Mutations in an antibody Fv designed against DnaJ

A histidine in a loop between helices, part of the His-Pro-Asp motif typical of J-domains, was the most distinctive residue of the site. The target was the chaperone protein DnaJ from asterids, possibly a single domain of it. All structures and binding effects here were computed, and only experiments could confirm them.

Target sequence: MGVDYYKILQVDRSAKDDDLKKAYRKLAMKWHPDKNPNNKKEAEAKFKQISEAYDVLSDPQRGRFMISSARKV

Starting Fv: VH: QVQLVESGGGLVKPGGSLRLSCVSSGFDYDLHIISWVRQAPGGGLEWVANIYLIVGSTYYVDSVKGRFTSSRDNTKNSLFLQLNSLRAEDTGIYYCTRITVYYYNWGQGTLVTVSS VL: DVVLTQSPLSLPVILGQPASISCRSSQSIDEILSFGDLNWFQQRPGQSPRRLIYKASNRASGVPERFSGSGSGTDFTLEISRVEAEDVGIYYCMQSSIKGQTFGQGTKVEIK

Folding the sequences together gives this model.
């Protein structure tokens, strides 16, 4: 099962670059470990997940590859 | 195209100060982790600082805490690292880097020499 | 705090032969955390470092297939299947966390 980066960023699959940036800012502010002092390990894991999702979806070649790989087993 | 350009290195006496600059293009500073890494002459790589601009937090290696501070130029796409109370062991090439899952971009480095 | 220990620190190699560098972490590196995994960097003489491997075993873009990474937990390996002259340089393993990054001491690879 592949990773659904659109779901991780909580955006529709039709999201544009500005939508991706807004979603990333919102989630990064929510899950940055400094903003979650009583849950730092989970927050760090979430922060890394949303950062990866943004890195993939904001790179057209990487985003296309990840969607394609999710359909190949 | 992602570019990182460091500047501000030079020769300074112990106890002196320098301000390093990292000018970048091809990405939004606010959305990424910027890191400073240094390398002493003939030595290995040592992490110096992580700057999380999206939330306004910074982390420093213990040996520079209280002496090095990061700041941003609101009128330019520039990140600064202020080096205060410099010591001989701070001598080295200072790299500005950008960290993502798939990319780890390095600048060319700027040389800091702390010598009497 | 994580400490990465590389072995060997100096690695004389013969062109066309395999070479192997070990990196041991003082704490287990969690595979679930995407960019907190182990990385390998190459620094050729006079150049800035470049990443070879991320997430322990993934080659970065443009990295030749002769480089491969393996390992999990505390023990990691970088392998060069057939050493070429351009592979001379210093190799570092690195782990990243929220508090910062940890580099190994470096392994200097040079031709015998």
């Amino acid at each position: 099962m592949g990773v659904d980066y659109y779901k991780i960023l909580q955006v529709d699959r039709s999201a544009k670059d500005d939508d991706l940036k807004k979603a990333y800012r919102k989630l990064a502010m929510k899950w940055h470990p400094d903003k979650n002092p009583n849950n730092k390990k989970e927050a760090e894991a979430k922060f890394k997940q949303i950062s990866e999702a943004y890195d993939v979806l904001s790179d057209p070649q990487r985003g296309r590859f990840m969607i394609s790989s999710a359909r190949k087993v | 195209q992602v570019q990182l350009v460091e500047s501000g290195g030079g020769l300074v006496k112990p106890g002196g100060s320098l301000r390093l600059s990292c000018v970048s293009s091809g990405f939004d500073y606010d959305l990424h982790i910027i890191s400073w890494v240094r390398q002493a002459p003939g030595g290995g790589l040592e992490w110096v600082a992580n700057i999380y601009l999206i939330v306004g937090s910074t982390y420093y290696v213990d040996s520079v805490k209280g002496r090095f501070t990061s700041s941003r130029d609101n009128t330019k796409n520039s990140l600064f690292l202020q080096l205060n109370s410099l010591r001989a062991e701070d001598t080295g090439i200072y790299y500005c880097t950008r960290i993502t899952v798939y990319y780890y971009n390095w600048g060319q480095g700027t040389l800091v020499t702390v010598s009497s | 705090d994580v400490v990465l220990t590389q072995s060997p620190l100096s690695l004389p190699v013969i062109l066309g032969q395999p070479a192997s560098i070990s990196c041991r972490s003082s704490q287990s590196i969690d595979e679930i955390l995407s960019f907190g995994d182990l990385n390998w960097f190459q620094q050729r003489p006079g150049q800035s470092p470049r990443r070879l491997i991320y997430k322990a075993s993934n080659r970065a873009s443009g990295v030749p297939e002769r480089f491969s990474g393996s390992g999990s937990g505390t023990d990691f390996t970088l392998e060069i299947s057939r050493v070429e002259a351009e592979d001379v340089g210093i190799y570092y393993c690195m782990q990243s966390s929220i508090k910062g990054q940890t580099f190994g001491q470096g392994t200097k690879v040079e031709i015998k």

Binder residues are marked HC (heavy chain) or LC (light chain), and unmarked residues belong to the target. Numbering is sequential along each chain. Each variant was made from the running best, initially the starting Fv, and compared with it.

(1) HC T100R replaced a CDR-H3 threonine that lay against Asp55. The ranking was essentially unchanged. Arginine kept the contact and added a salt bridge to Asp55, whose benefit may have been offset by the cost of ordering a long side chain.

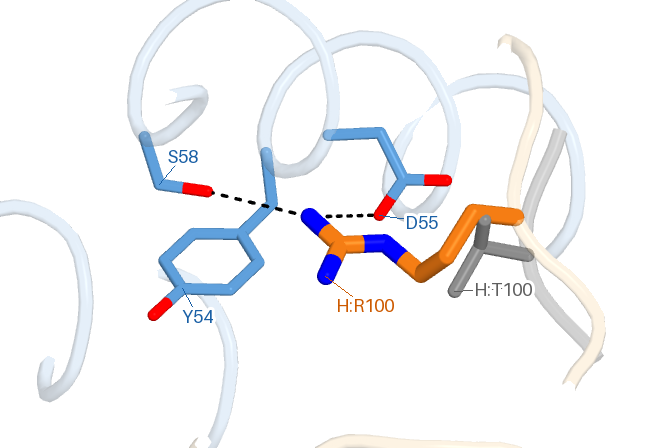
HC T100R beside target Tyr54, Asp55 and Ser58, with the old side chain gray, the new one orange and target residues blue. In every panel, a dashed line is a polar contact in that particular model; the description keeps to bonds found in a majority of the models.

(2) HC L31T/Y59H altered a CDR-H1 leucine touching Lys21, Tyr24, Arg25 and Tyr54, and a CDR-H2 tyrosine hydrogen-bonded to Asp34. The predicted effect was neutral. Threonine lost Arg25 and a backbone hydrogen bond to Tyr24, and histidine made no lasting contact. New packing of LC Ile98 on Phe47 may have compensated.

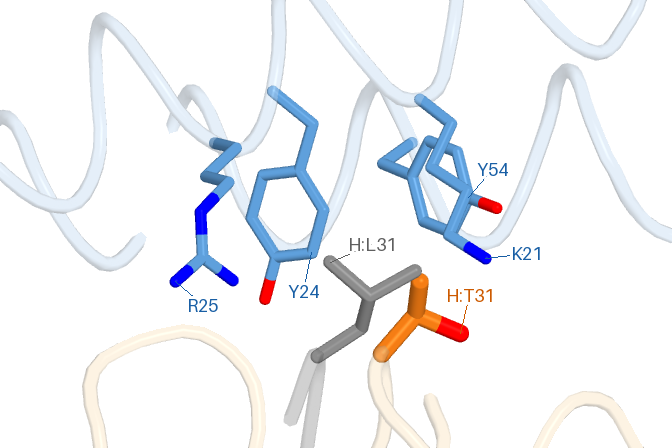
HC L31T with target Lys21, Tyr24, Arg25 and Tyr54.

(3) HC D30I/Y102D changed a CDR-H1 aspartate that grazed Arg25 and a CDR-H3 tyrosine resting on Val56 and Arg62. This variant ranked worse and could not be placed reliably on the target. Plausibly, the new aspartate sacrificed nonpolar packing and brought negative charge near Glu52 and Asp55.

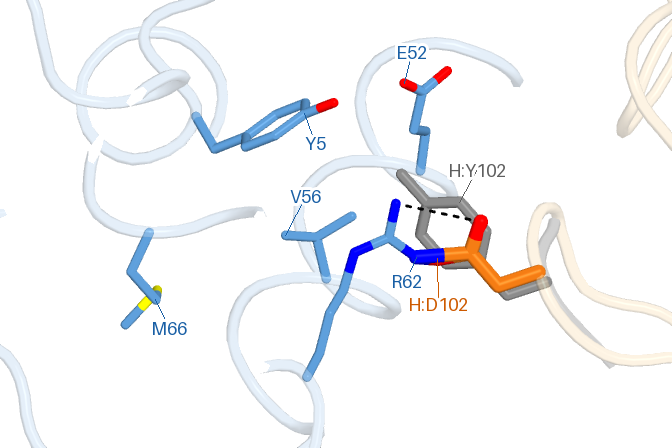
HC Y102D with target Tyr5, Glu52, Val56 and Arg62.

(4) HC V101T/Y102F changed the same tyrosine and the preceding valine, which touched Glu52 and bonded to Asp55 through its backbone. The modelled interface improved, making this the running best. Threonine added a hydrogen bond to Asp55, while phenylalanine covered Asp55 and Val56. A hydroxyl probably suited this acidic patch, although neither mutation was tested alone.

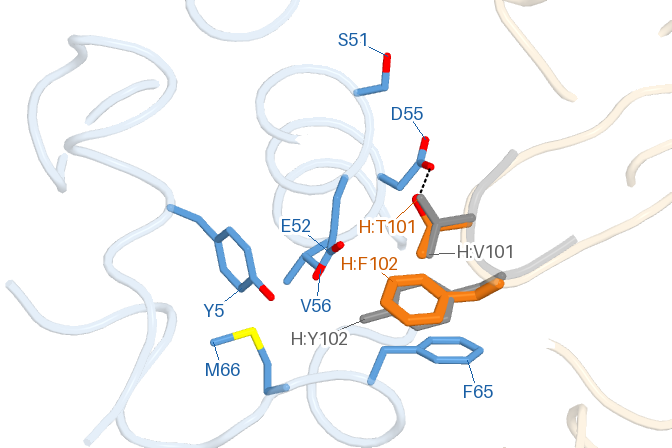
HC V101T/Y102F with target Glu52, Asp55, Val56 and Phe65.

(5) HC D30R/T100M replaced an aspartate now salt-bridged to Arg25 and a threonine lightly touching Asp55. The pair was computed to be unfavorable. Methionine packed against Asp55, but arginine found no partner, and the bridge from HC Asp28 to Lys21 disappeared. Positive charge may have been poorly suited to this basic helix.

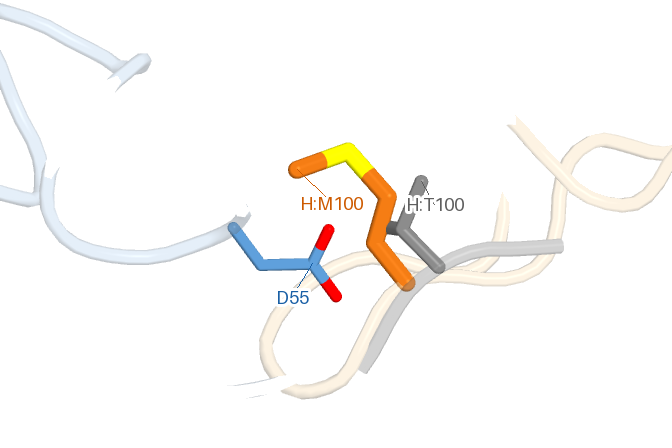
HC T100M with target Asp55.

(6) HC Y29L/D30E exchanged a CDR-H1 tyrosine without steady target contacts and the aspartate paired with Arg25. The variant ranked about level. Leucine also stayed off the target, and glutamate preserved the charge and the salt bridge, probably explaining the tolerance.

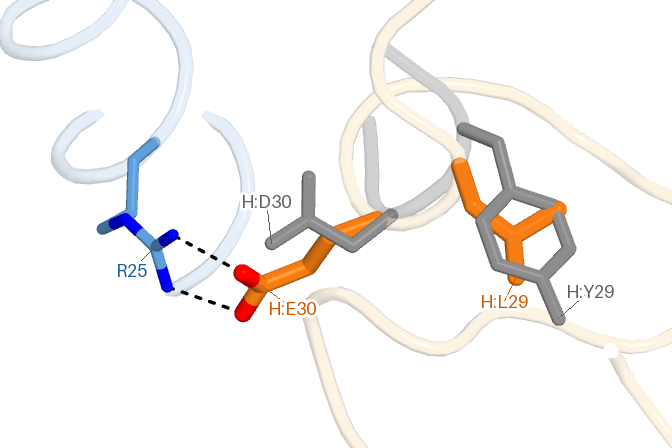
HC Y29L/D30E with target Arg25.

(7) HC D30E/F102L again replaced the partner of Arg25, along with the phenylalanine on Asp55 and Val56. No clear change was predicted. Glutamate only brushed Arg25, while leucine covered Asp55, Val56 and Phe65 and bonded to Asp55 through its backbone. An aromatic ring thus seemed optional here.

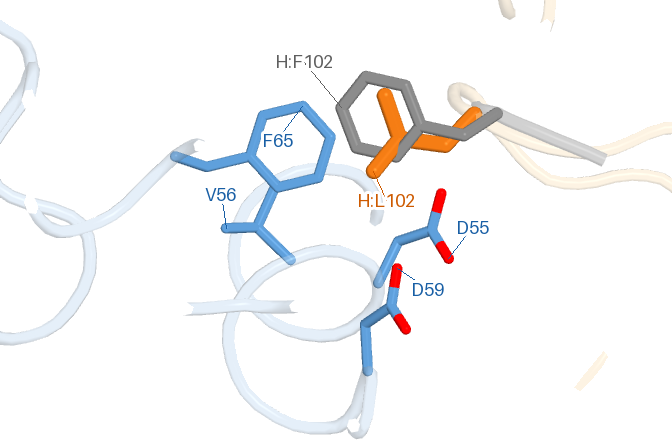
HC F102L with target Asp55, Val56, Asp59 and Phe65.

(8) LC I32L/S96P changed a CDR-L1 isoleucine that skimmed Glu44 and a CDR-L3 serine with no regular contact. The computed effect was negligible. Leucine lost touch with the target and proline just reached Lys48, suggesting that both positions were peripheral.

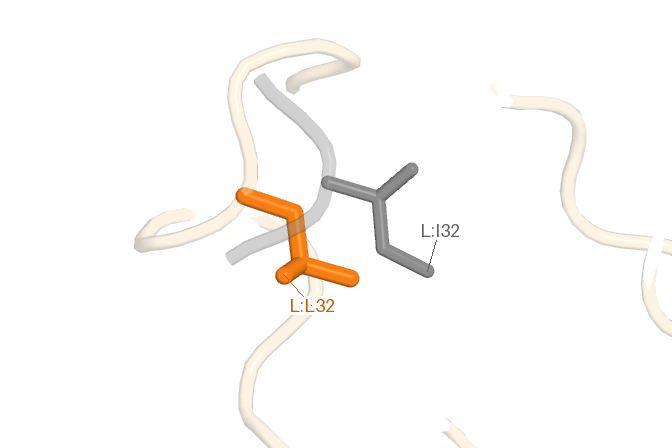
LC I32L, with no target residue close enough to be drawn.

(9) HC V55Y/Y59S, in CDR-H2, replaced a valine against His32 and the tyrosine bonded to Asp34. The modelled interface deteriorated. The new tyrosine touched Ala28, Met29, His32 and Phe47 and hydrogen-bonded to the Ala28 backbone, but serine made no stable contact. HC Tyr52 also lost His32, and HC Ser57 lost Asp34, so the bulky ring may have displaced its neighbors.

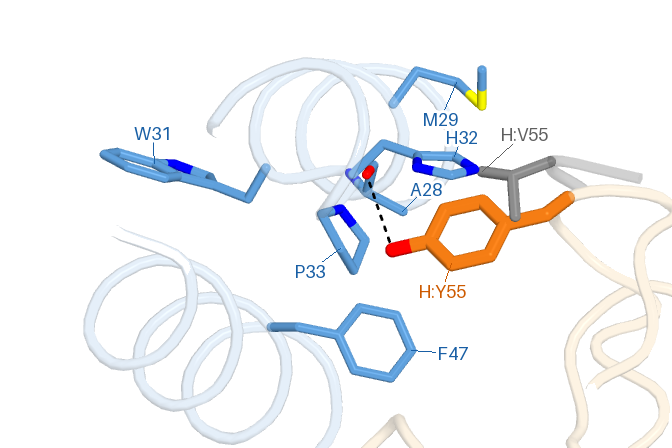
HC V55Y with target Ala28, Met29, His32 and Phe47.

(10) HC D30E/Y103R changed the aspartate paired with Arg25 and a CDR-H3 tyrosine hydrogen-bonded to Asp59. Expected to be a stronger binder, this variant became the running best. Glutamate held no contact, whereas arginine formed salt bridges to both Asp55 and Asp59. Charge complementarity was the likely cause, since HC D30E had appeared in two neutral variants, but the arginine was not tested alone.

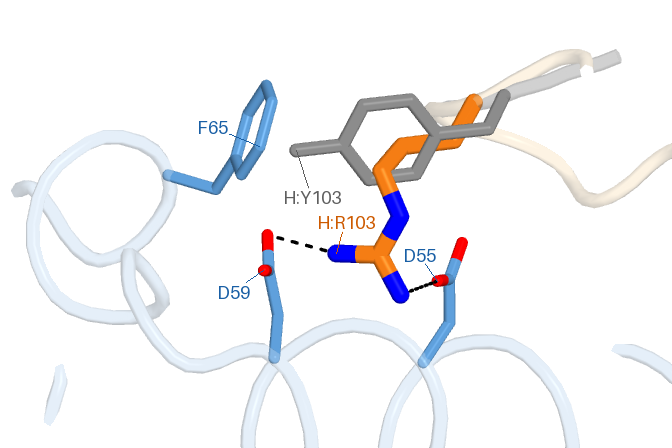
HC Y103R with target Asp55, Asp59 and Phe65.

(11) HC I54D/Y59R replaced a CDR-H2 isoleucine lying across Tyr24, Arg25, Ala28 and Met29, and the tyrosine bonded to Asp34. The ranking hardly moved. Aspartate paired with Arg25 and arginine with Asp34, so new salt bridges perhaps balanced the lost packing.

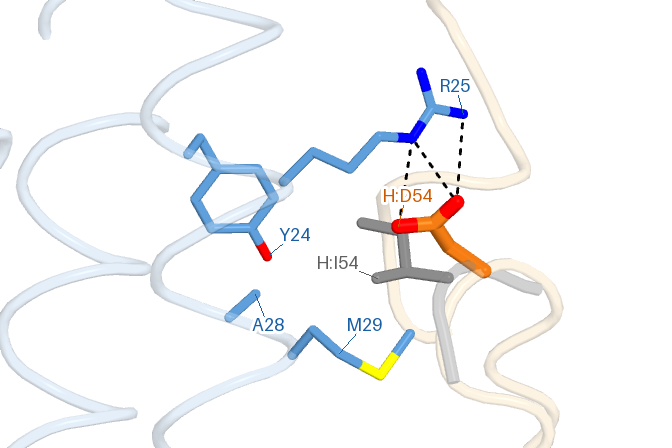
HC I54D with target Tyr24, Arg25, Ala28 and Met29.

(12) HC I54V shortened that same isoleucine, spanning Tyr24 to Met29, by one carbon. The predicted effect was positive, and the mutation joined the running best. Valine touched only Met29. The contacts did not explain the gain, though a smaller side chain may have eased the fit against the helix.

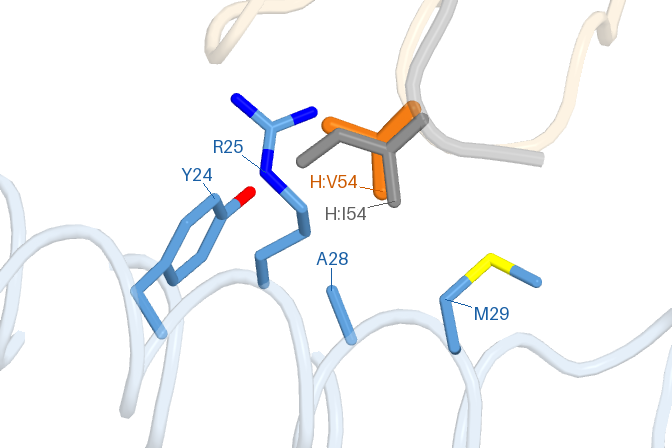
HC I54V with target Tyr24, Arg25, Ala28 and Met29.

(13) LC F35Y added a hydroxyl to a CDR-L1 phenylalanine packed against Phe47 and Lys48. The result was expected to be a weaker binder. Tyrosine kept Phe47 but lost Lys48, possibly because the hydroxyl found no partner and shifted the ring.

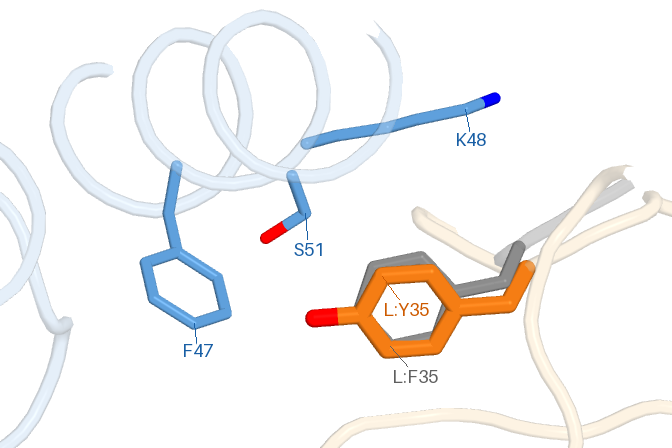
LC F35Y with target Phe47, Lys48 and Ser51.

(14) HC D28N with LC G36L changed a CDR-H1 aspartate salt-bridged to Lys21 and a CDR-L1 glycine without target contacts. The predicted effect was negative. Asparagine only grazed Lys21 and Tyr54, and leucine gained no contact. The lost charge pair, strain from replacing glycine, or both could have been responsible.

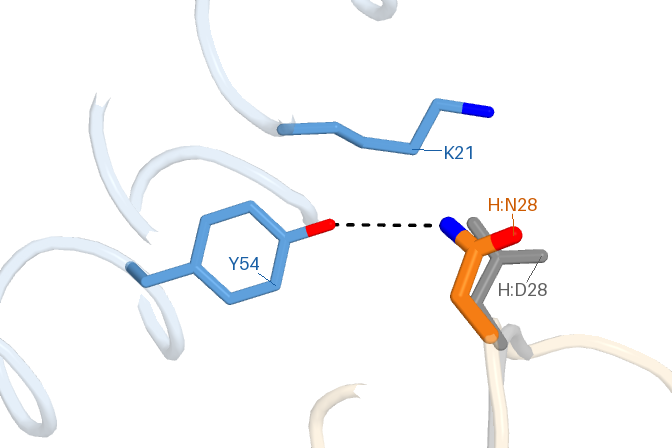
HC D28N with target Lys21 and Tyr54.

(15) HC D28I with LC S34N replaced the same partner of Lys21 and a CDR-L1 serine whose backbone bonded to Lys48. This combination ranked far worse. Isoleucine lay against Lys21 without balancing its charge, and asparagine merely brushed Glu44. Both polar links were gone, and either loss may have mattered.

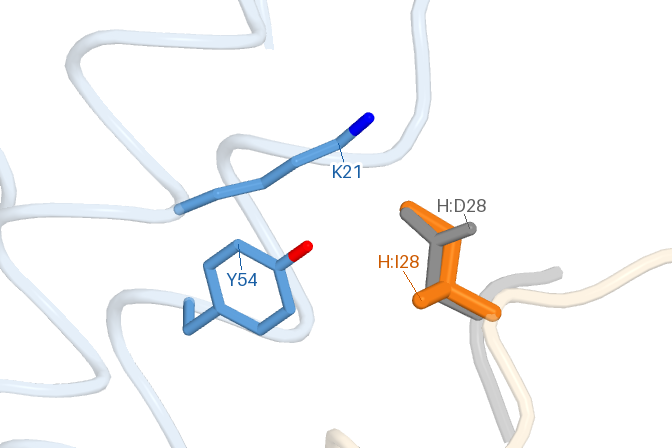
HC D28I with target Lys21 and Tyr54.

(16) HC I33V trimmed a CDR-H1 isoleucine that had no persistent target contact. The modelled interface deteriorated sharply. Valine made no contact either, but HC Leu31 and HC Tyr52 lost their hydrogen bonds to Tyr24, and HC His32 left Tyr54. The isoleucine probably supported these loops from within.

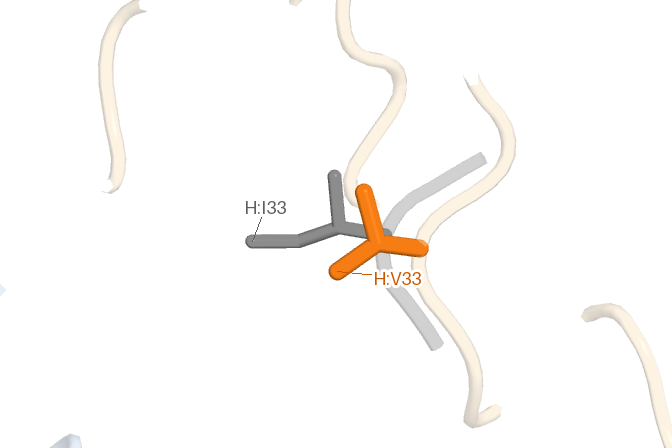
HC I33V, with no target residue near enough to be drawn.

(17) HC F102Y with LC S97R altered the phenylalanine on Glu52, Asp55 and Val56, and a CDR-L3 serine without contacts. The outcome was computed to be neutral. Tyrosine added a hydrogen bond to Glu52 and reached Arg62, while arginine stayed off the target. Nonpolar bulk appeared to matter more than the hydroxyl.

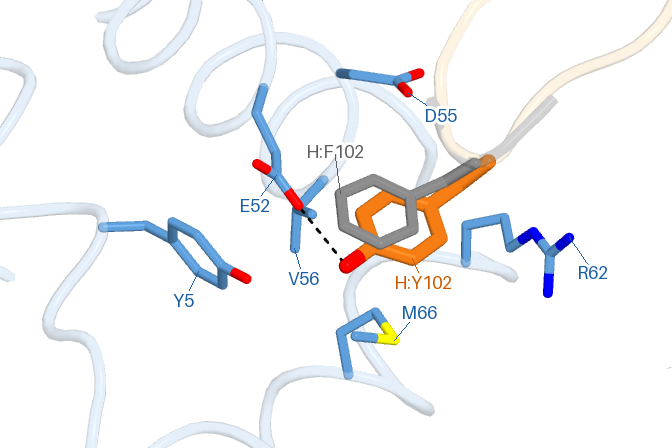
HC F102Y with target Glu52, Asp55, Val56 and Arg62.

(18) HC D28N with LC G36S again changed the aspartate paired with Lys21 and the non-contacting glycine. The predicted effect was strongly negative. Asparagine skimmed Lys21 and Arg25, and serine engaged nothing. Every variant replacing HC Asp28 had ranked worse, implicating its charge, although each also carried an LC mutation.

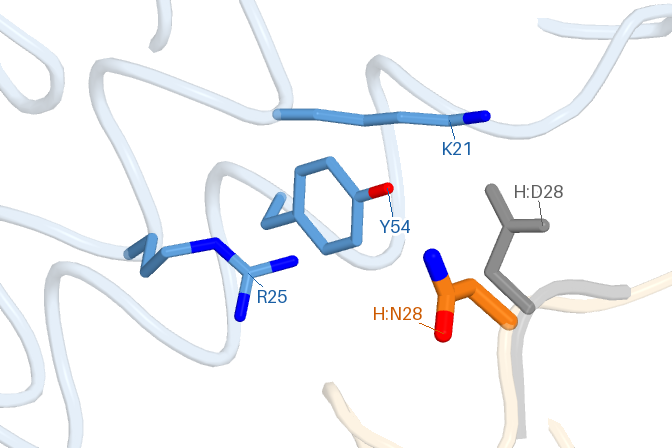
HC D28N with target Lys21, Arg25 and Tyr54.

Variant 12 was the overall best, carrying HC D30E/I54V/V101T/Y102F/Y103R and an unchanged LC. It ranked far better than the starting Fv, and its interface was predicted with moderate confidence.

Final Fv: VH: QVQLVESGGGLVKPGGSLRLSCVSSGFDYELHIISWVRQAPGGGLEWVANIYLVVGSTYYVDSVKGRFTSSRDNTKNSLFLQLNSLRAEDTGIYYCTRITTFRYNWGQGTLVTVSS VL: DVVLTQSPLSLPVILGQPASISCRSSQSIDEILSFGDLNWFQQRPGQSPRRLIYKASNRASGVPERFSGSGSGTDFTLEISRVEAEDVGIYYCMQSSIKGQTFGQGTKVEIK

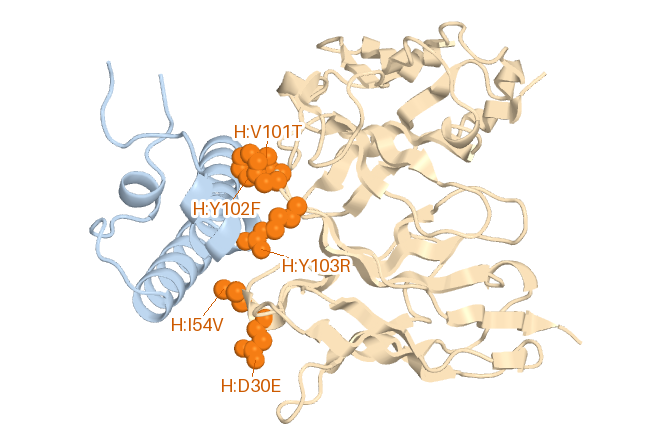
The final complex, with the target pale blue, the binder pale orange and side chains that differ from the start as orange spheres.

At the acidic patch of Glu52, Asp55 and Asp59, the predictions favored hydrogen-bond donors and a well-placed positive charge, as supplied by HC Thr101 and HC Arg103. Between them, HC position 102 accepted phenylalanine, leucine or tyrosine against Val56. On the basic helix, they favored an acid at HC position 28 facing Lys21, and valine over isoleucine at HC position 54 beside Met29. HC Leu31 and HC Tyr52 held Tyr24, while LC Phe35 packed against Phe47 and Lys48.

The predictions argued against shortening HC Ile33 or adding a hydroxyl to LC Phe35. Less certainly, because the mutations came in pairs, they disfavored acid at HC position 102, positive charge at HC position 30, bulk at HC position 55, and replacement of LC Ser34 or LC Gly36. Additional contacts did not by themselves ensure a better ranking.